The target was an FMN-binding protein from Micrococcaceae: MSLAGAVAGCAPSTADSTPAETGAPPAGSSALAGSGATYKDGTYSADGNYVSPNGTETVGVQLTLAAGKVSDVKITQHPSNPNTRKFQGQFAGGIAAQVVGKNIDELNVQKVSGSSLTSGGFNQALAKIKAEAQ

The starting binder was a nanobody, numbered straight along its chain rather than by an antibody scheme: QLQLVESGGGLVQAGGSLRLSCTASGFVNGMGWFRQGPGKEREFVASITLLIGGTYYADSVKGRFTISRDNAKNTLYLQMNSLKSEDTAVYYCAATDDEDFREPDSYDYWGKGTRVTVSS

Co-folded model of the target and the binder:
């Protein structure tokens, strides 16, 4: 019981593997340098433009990167009308759940709480941030 | 569970007019009309939003079609004037709470459609 727990725990997942991805960078994480771009740690900001039915819109994006992962995201809203205010607000409220904890190269944000066009502005800003961070 | 029921379609001579109606069982911010002609994909015609009362039209119908809404009757209208043979299509009422009021893939609720045939 006691030991079974202790020993087993460690061992059995013996097929390795496995929990490499908790807390520490997985063995593959360091190797991710070979899978694509390498990004400097830091906080980066950029604006992204998109077109809504009410014209050209802008959303600001600030990402904090640590070891290629997004550790924080902040949205600066620039609402030009009540519809844009609604959707940029919904986007700002929902984006962290989609991006925090993920590698920046894995992001493919399409819709956040019905904000399907605001995500275009976010993705444009993301491209700028990726270029800035490396 | 928003329900949308269209009516008012029919056969009309070119240059004529029709008014389509759509009764809705509830409200969302965006409502609109789309149409699908023979062998074509469904295309945007017009939409209206509650938050700013804005109306939006496809270029091909501007000046000829007018979208409006009667909140008391919970009914969306499309007044179609100066009809042309290319307006022949099945017309669909649709509703969405998505940001993209002109994109059919952004609409979650659809009526069954009403057919408009414009004869020359």
């Amino acid at each position: 019981m006691s030991l079974a727990g202790a020993v087993a725990g460690c061992a059995p997942s013996t097929a390795d593997s496995t929990p490499a991805e908790t807390g520490a960078p997985p063995a593959g994480s360091s190797a991710l340098a070979g899978s694509g771009a390498t990004y400097k740690d830091g906080t980066y900001s950029a604006d992204g433009n998109y077109v809504s039915p009410n014209g050209t819109e802008t959303v600001g994006v600030q990402l904090t990167l640590a070891a290629g992962k997004v550790s924080d995201v902040k949205i600066t809203q620039h609402p030009s009308n009540p519809n844009t205010r609604k959707f940029q607000g919904q986007f700002a409220g929902g984006i962290a759940a989609q991006v925090v904890g993920k590698n920046i190269d894995e992001l493919n944000v399409q819709k956040v709480s019905g904000s399907s066009l605001t995500s275009g502005g976010f993705n444009q800003a993301l491209a700028k941030i990726k270029a800035e961070a490396q | 569970q928003l329900q949308l029921v269209e009516s008012g379609g029919g056969l009309v001579q070119a240059g004529g007019s029709l008014r389509l109606s759509c009764t809705a069982s509830g409200f969302v911010n965006g409502m609109g009309w789309f149409r699908q002609g023979p062998g074509k994909e469904r295309e945007f015609v017009a939409s209206i939003t509650l938050l700013i009362g804005g109306t939006y039209y496809a270029d091909s119908v501007k000046g000829r079609f007018t979208i409006s809404r009667d909140n008391a009757k919970n009914t969306l209208y499309l007044q179609m004037n100066s009809l042309k043979s290319e307006d022949t299509a099945v017309y669909y009422c649709a509703a969405t709470d998505d940001e993209d009021f002109r994109e059919p893939d952004s609409y979650d609720y659809w009526g069954k459609g009403t057919r408009v045939t414009v004869s020359s």

Every structure and outcome here reflects a computed view of the interface, not a laboratory measurement.

The first trial made the replacement F101V in the binder's CDR3 loop, where Phe101 rested against target Pro53. With valine in place, the target was predicted to be engaged about as well as by the starting design, which remained the incumbent. Val101 only grazed Pro53. Binder Asn29 gained packing against target Phe87, while binder Thr49 lost its hydrogen bond to target Asn83 and binder Leu51 came away from target Lys86. The ring at 101 was apparently dispensable in this background.

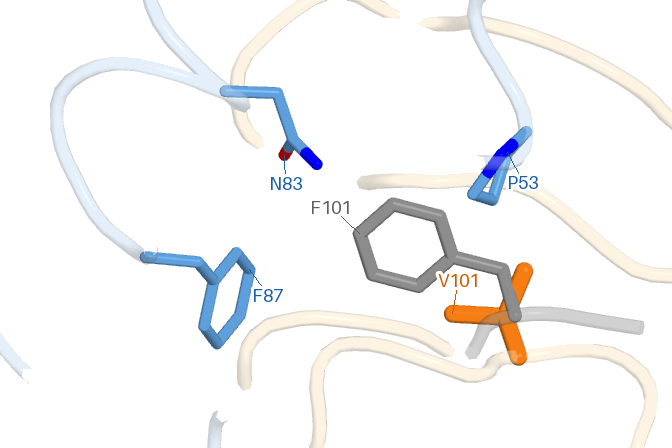
The F101V replacement, with the old side chain in gray, the new one in orange, and target Pro53, Asn83 and Phe87 in blue. In every panel, a dashed line is a polar contact in that particular model; a bond that most other predictions lack is treated as absent in the text.

N29S shortened a CDR1 asparagine that hydrogen-bonded to target Asn83. The binder's predicted hold on the target loosened. The variant could not be placed reliably, but serine may simply have been too short to reach Asn83.

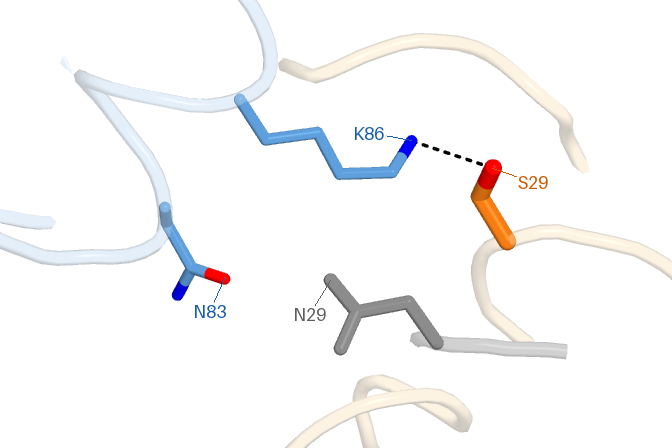
N29S, shown with target Asn83 and Lys86.

In CDR3, D98P replaced an aspartate that formed a salt bridge with target Lys111 and a hydrogen bond with target Ser116. Applied to the incumbent, it was computed to disfavor binding, and no dependable binding geometry emerged. Proline can supply neither side-chain interaction and also restricts the backbone, so both chemistry and loop shape may have suffered.

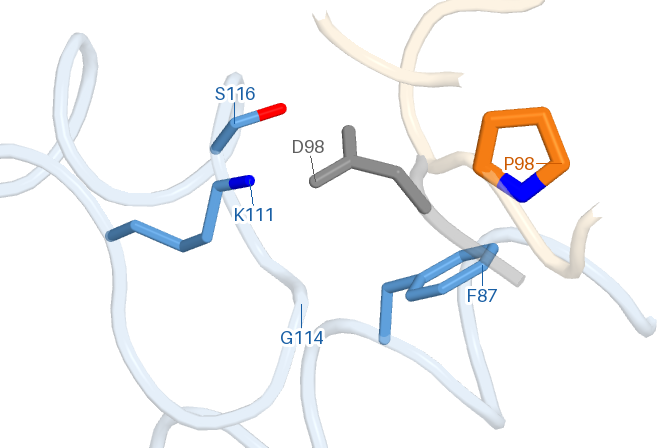
D98P laid onto the earlier design's pose, with target Phe87, Lys111, Gly114 and Ser116.

Two residues along, D100S changed an aspartate that lay against target Leu117. With serine there, the modelled binder engaged the target less well than the incumbent did. Its position on the target was uncertain, though a smaller side chain would plausibly cover less of the leucine.

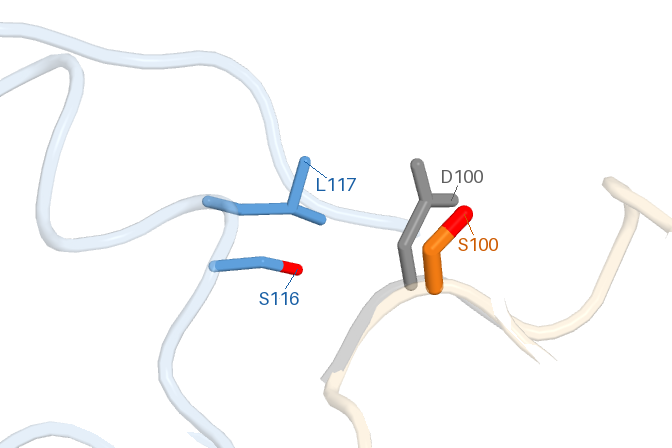
D100S beside target Ser116 and Leu117.

D97W put tryptophan at a CDR3 position where aspartate only brushed target Phe87. The computed grip weakened, and the complex was left poorly defined. So marginal a contact does not explain the loss; perhaps the indole crowded the loop, or Asp97 helped to shape it.

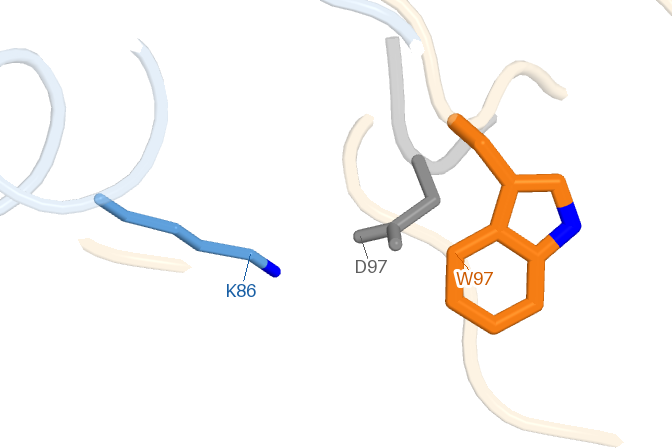
D97W, drawn with target Lys86.

E99D removed one methylene from a closely engaged CDR3 side chain. Glu99 packed against target Phe87, Ser115 and Leu117, and hydrogen-bonded to the target backbone at Ser116, Leu117 and Thr118 as well as to the Thr118 side chain. Its own backbone paired with that of target Gly114. The shortening was predicted to disfavor binding. No trustworthy pose resulted, but since the charge was preserved, reach was the likely problem. Backbone amides at the start of a helix make a good nest for a carboxylate, provided it can get to them.

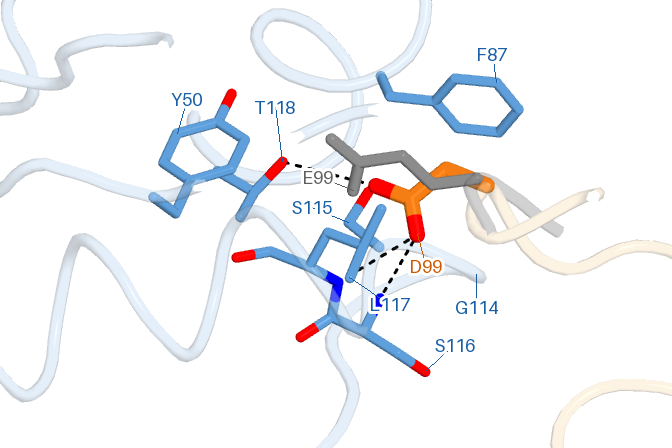
E99D among target Tyr50, Phe87 and the stretch from Gly114 to Thr118.

D98Q exchanged the binder aspartate that bonded to target Lys111 and Ser116 for a longer, neutral amide. Predicted engagement fell below the incumbent's, with no clear placement of the binder. Glutamine can hydrogen-bond but cannot form a salt bridge. Taken with the proline result, this suggested that a negative charge facing Lys111 mattered.

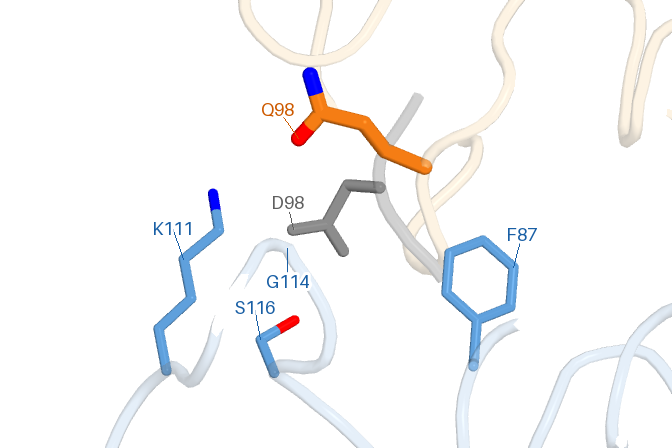
D98Q with target Phe87, Lys111, Gly114 and Ser116.

D100Y set an aromatic ring where the binder's aspartate met target Leu117. The hold on the target was predicted to loosen. The new contacts could not be read with confidence, but both a smaller and a larger residue had now fared worse, which pointed to aspartate's charge or its effect on loop conformation more than to surface coverage.

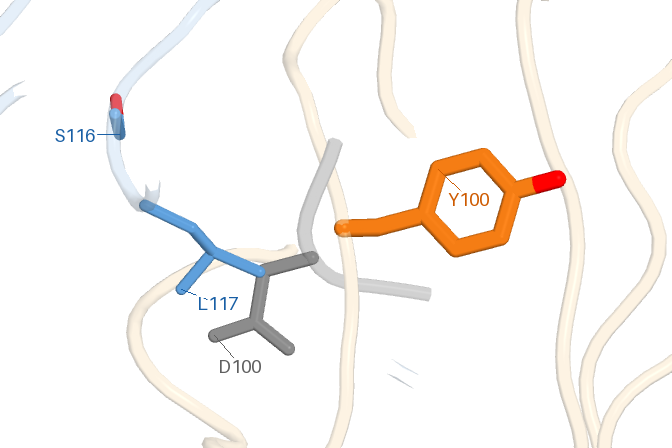
D100Y next to target Ser116 and Leu117.

Back in CDR1, N29Y replaced the asparagine hydrogen-bonded to target Asn83. This favored binding in the prediction, and the variant became the incumbent. Tyr29 kept a hydrogen bond to Asn83 and also packed against target Lys86 and Phe87, although binder Ile52 drew back from target Pro82. Tyrosine probably suited the site because it could serve the polar partner while laying a ring against the helix, a reach and surface that serine lacked.

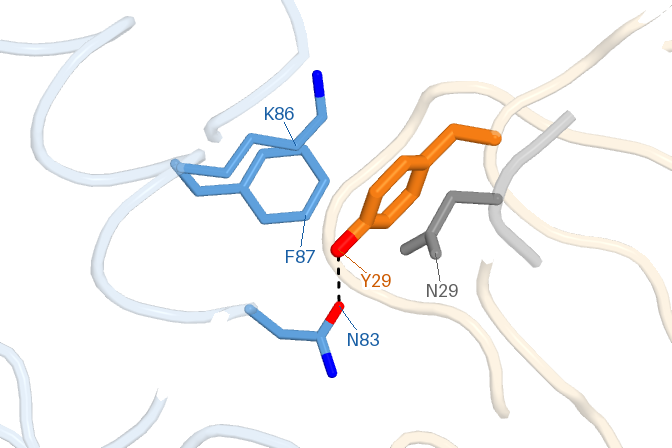
N29Y with target Asn83, Lys86 and Phe87.

On the Tyr29 background, I52F enlarged a CDR2 residue that now only skimmed target Pro82. With phenylalanine in place, the target was expected to be engaged about as well as by the incumbent, so isoleucine stayed. Phe52 did settle against Pro82, but binder Leu51 lost its packing with target Pro82 and Asn83. One neighbor's gain seems to have been offset by the other's loss.

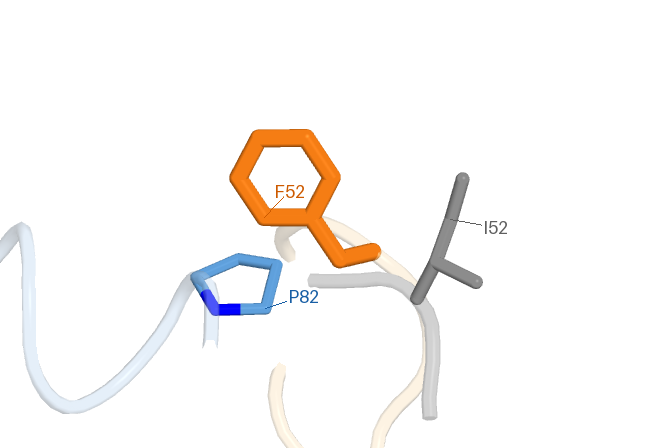
I52F alongside target Pro82.

R102L replaced a CDR3 arginine that made only glancing contact with target Pro53. The modelled hold tightened, and Leu102 joined Tyr29 in the incumbent. The leucine sat against Pro53, while binder Phe101 gave up a contact it had been making with target Phe87. A proline ring offers a small nonpolar surface, which a compact aliphatic side chain probably matched better than a long, charged one.

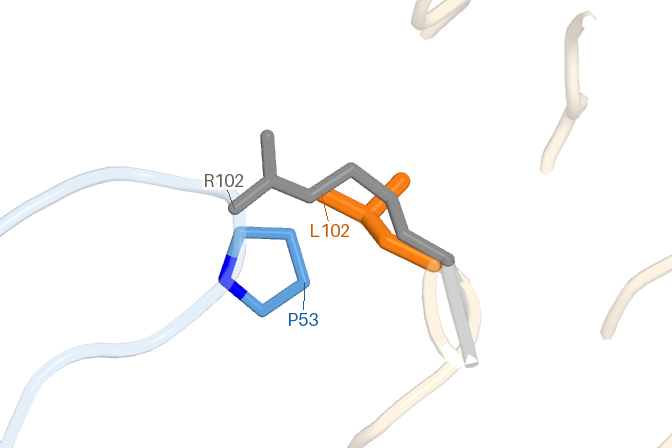
R102L, shown with target Pro53.

Y56H came next, at the far end of CDR2. In the incumbent, Tyr56 leaned on target Pro53 and hydrogen-bonded to target Asn54 and Asn83. The replacement was computed to favor binding and was carried forward with Tyr29 and Leu102. His56 retained the Pro53 packing and the bond to Asn54, but not the bond to Asn83. New hydrogen bonds appeared from the binder's backbone, linking Ile52 to target Asn83 and Gly53 to target Asn54 and Asn83. The smaller ring may have let CDR2 settle close enough for its main chain to take part.

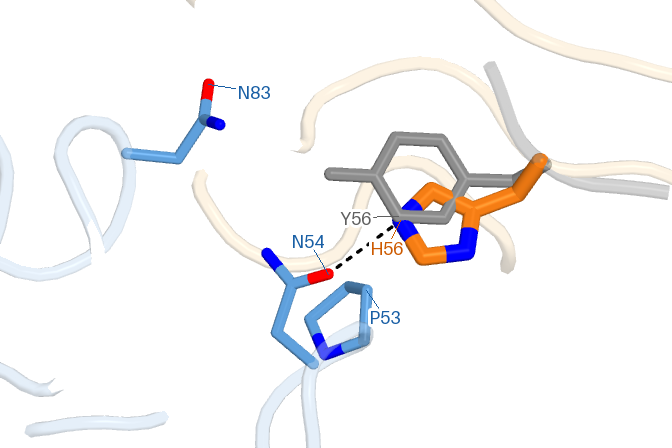
Y56H with target Pro53, Asn54 and Asn83.

L102W enlarged the binder leucine that rested on target Pro53. With tryptophan there, predicted engagement was far worse than the incumbent's, and the binder had no well-defined placement. Considering arginine, leucine and tryptophan together, the site seemed to prefer a hydrophobic group of moderate size, with too little room for an indole.

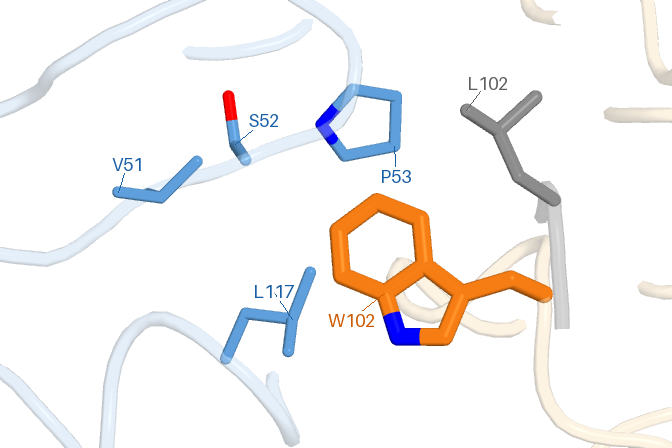
L102W among target Val51, Ser52, Pro53 and Leu117.

D100K reversed the charge of the binder aspartate lying against target Leu117. The computed hold loosened sharply. Lys100 nevertheless packed against both Ser116 and Leu117 of the target, so the contacts did not account for the result. A positive charge may have been unwelcome in an acidic loop that bound near target Lys111.

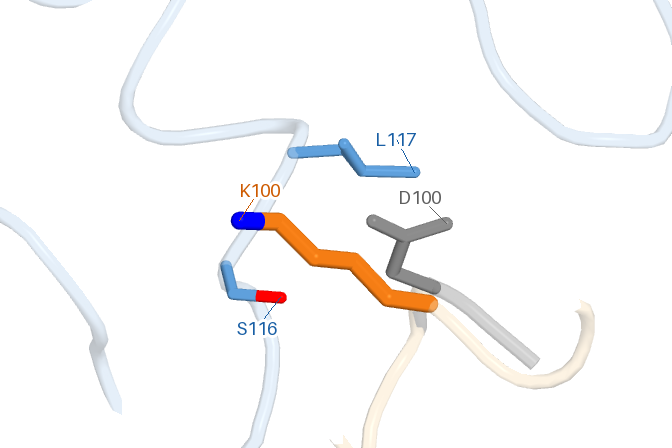
D100K, drawn with target Ser116 and Leu117.

D100M offered target Leu117 a flexible, nonpolar partner in place of the same aspartate. It strongly disfavored binding in the prediction and gave no reliable arrangement of the complex. Serine, tyrosine, lysine and methionine differ widely, yet all fell short here. The simplest inference was that the carboxylate itself mattered, whether through electrostatics or by organizing CDR3.

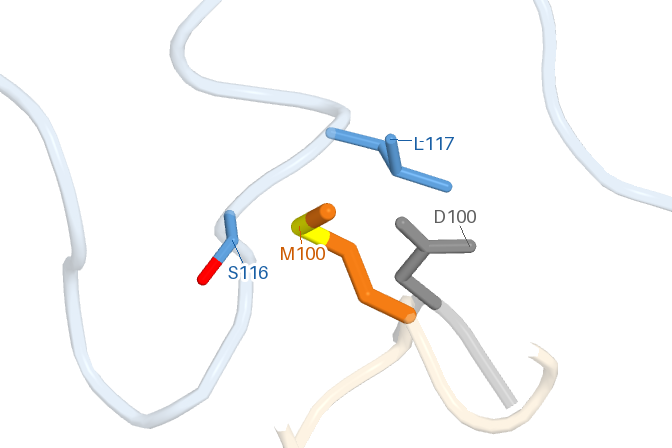
D100M beside target Ser116 and Leu117.

G53E added an acidic side chain to the CDR2 glycine whose backbone hydrogen-bonded to target Asn54 and Asn83. The target was predicted to be engaged much less well than by the incumbent. Glu53 found no consistent partner, the backbone bond from binder Ile52 to target Asn83 disappeared, and binder Leu51 left target Lys86. Glycine probably allowed a close approach or a backbone turn that glutamate could not.

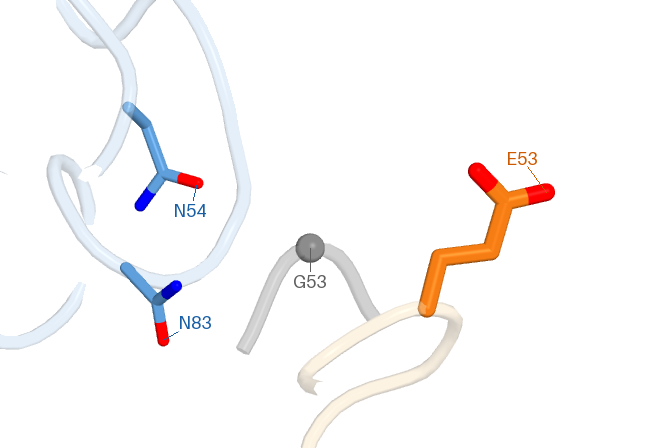
G53E with target Asn54 and Asn83.

H56N replaced the binder histidine that lay on target Pro53 and hydrogen-bonded to target Asn54. The modelled grip slackened greatly. Asn56 scarcely reached Pro53 and made no bond to Asn54. The backbone bonds from binder Ile52 to target Asn83 and from binder Gly53 to target Asn54 were lost too, as was the packing of binder Leu51 against target Lys86. Being smaller than tyrosine was evidently not enough: the position seemed to need a ring against the proline, with histidine the better fit.

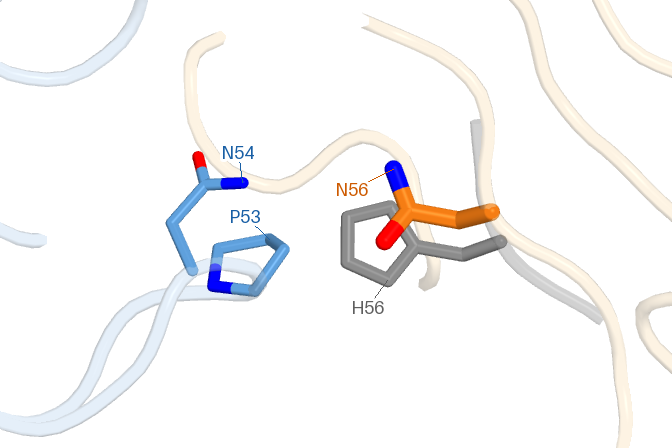
H56N next to target Pro53 and Asn54.

The best design overall was N29Y/Y56H/R102L. It was predicted to bind far better than the starting nanobody, although its interface was modelled with only moderate confidence.

Its sequence was: QLQLVESGGGLVQAGGSLRLSCTASGFVYGMGWFRQGPGKEREFVASITLLIGGTHYADSVKGRFTISRDNAKNTLYLQMNSLKSEDTAVYYCAATDDEDFLEPDSYDYWGKGTRVTVSS

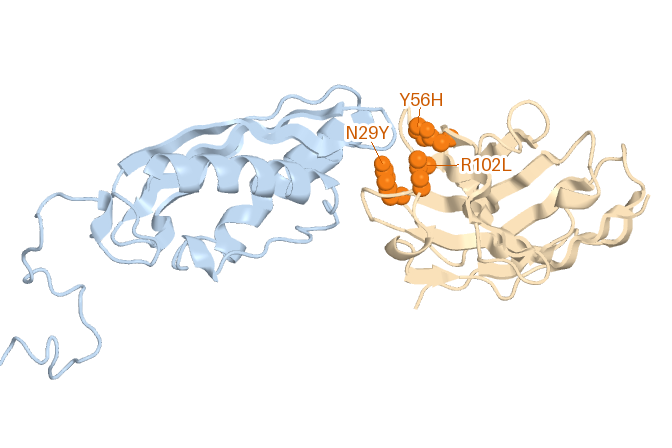
The whole final complex, with the target in pale blue, the binder in pale orange, and the side chains changed by N29Y/Y56H/R102L as orange spheres.

Against this target, the predictions favored an acidic CDR3 anchor. Binder Glu99 reached the target backbone from Ser116 to Thr118, binder Asp98 paired with target Lys111, and binder Asp100 lay against target Leu117. Along the target helix bearing Pro82, Asn83, Lys86 and Phe87, they favored packing combined with hydrogen bonding, supplied by a tyrosine at binder position 29 with support from Thr49 and Leu51. Around target Pro53 and Asn54, they preferred a small polar ring at binder position 56, a medium aliphatic side chain at 102, and a glycine at 53 that left the CDR2 backbone free to make its bonds.

Binder positions 52 and 101 each tolerated the one hydrophobic alternative tried, without a clear gain. The predictions argued against shortening Glu99, giving up the aspartate at 97, 98 or 100, putting serine at 29 or glutamate at 53, removing the ring at 56, and filling 102 with anything as bulky as tryptophan.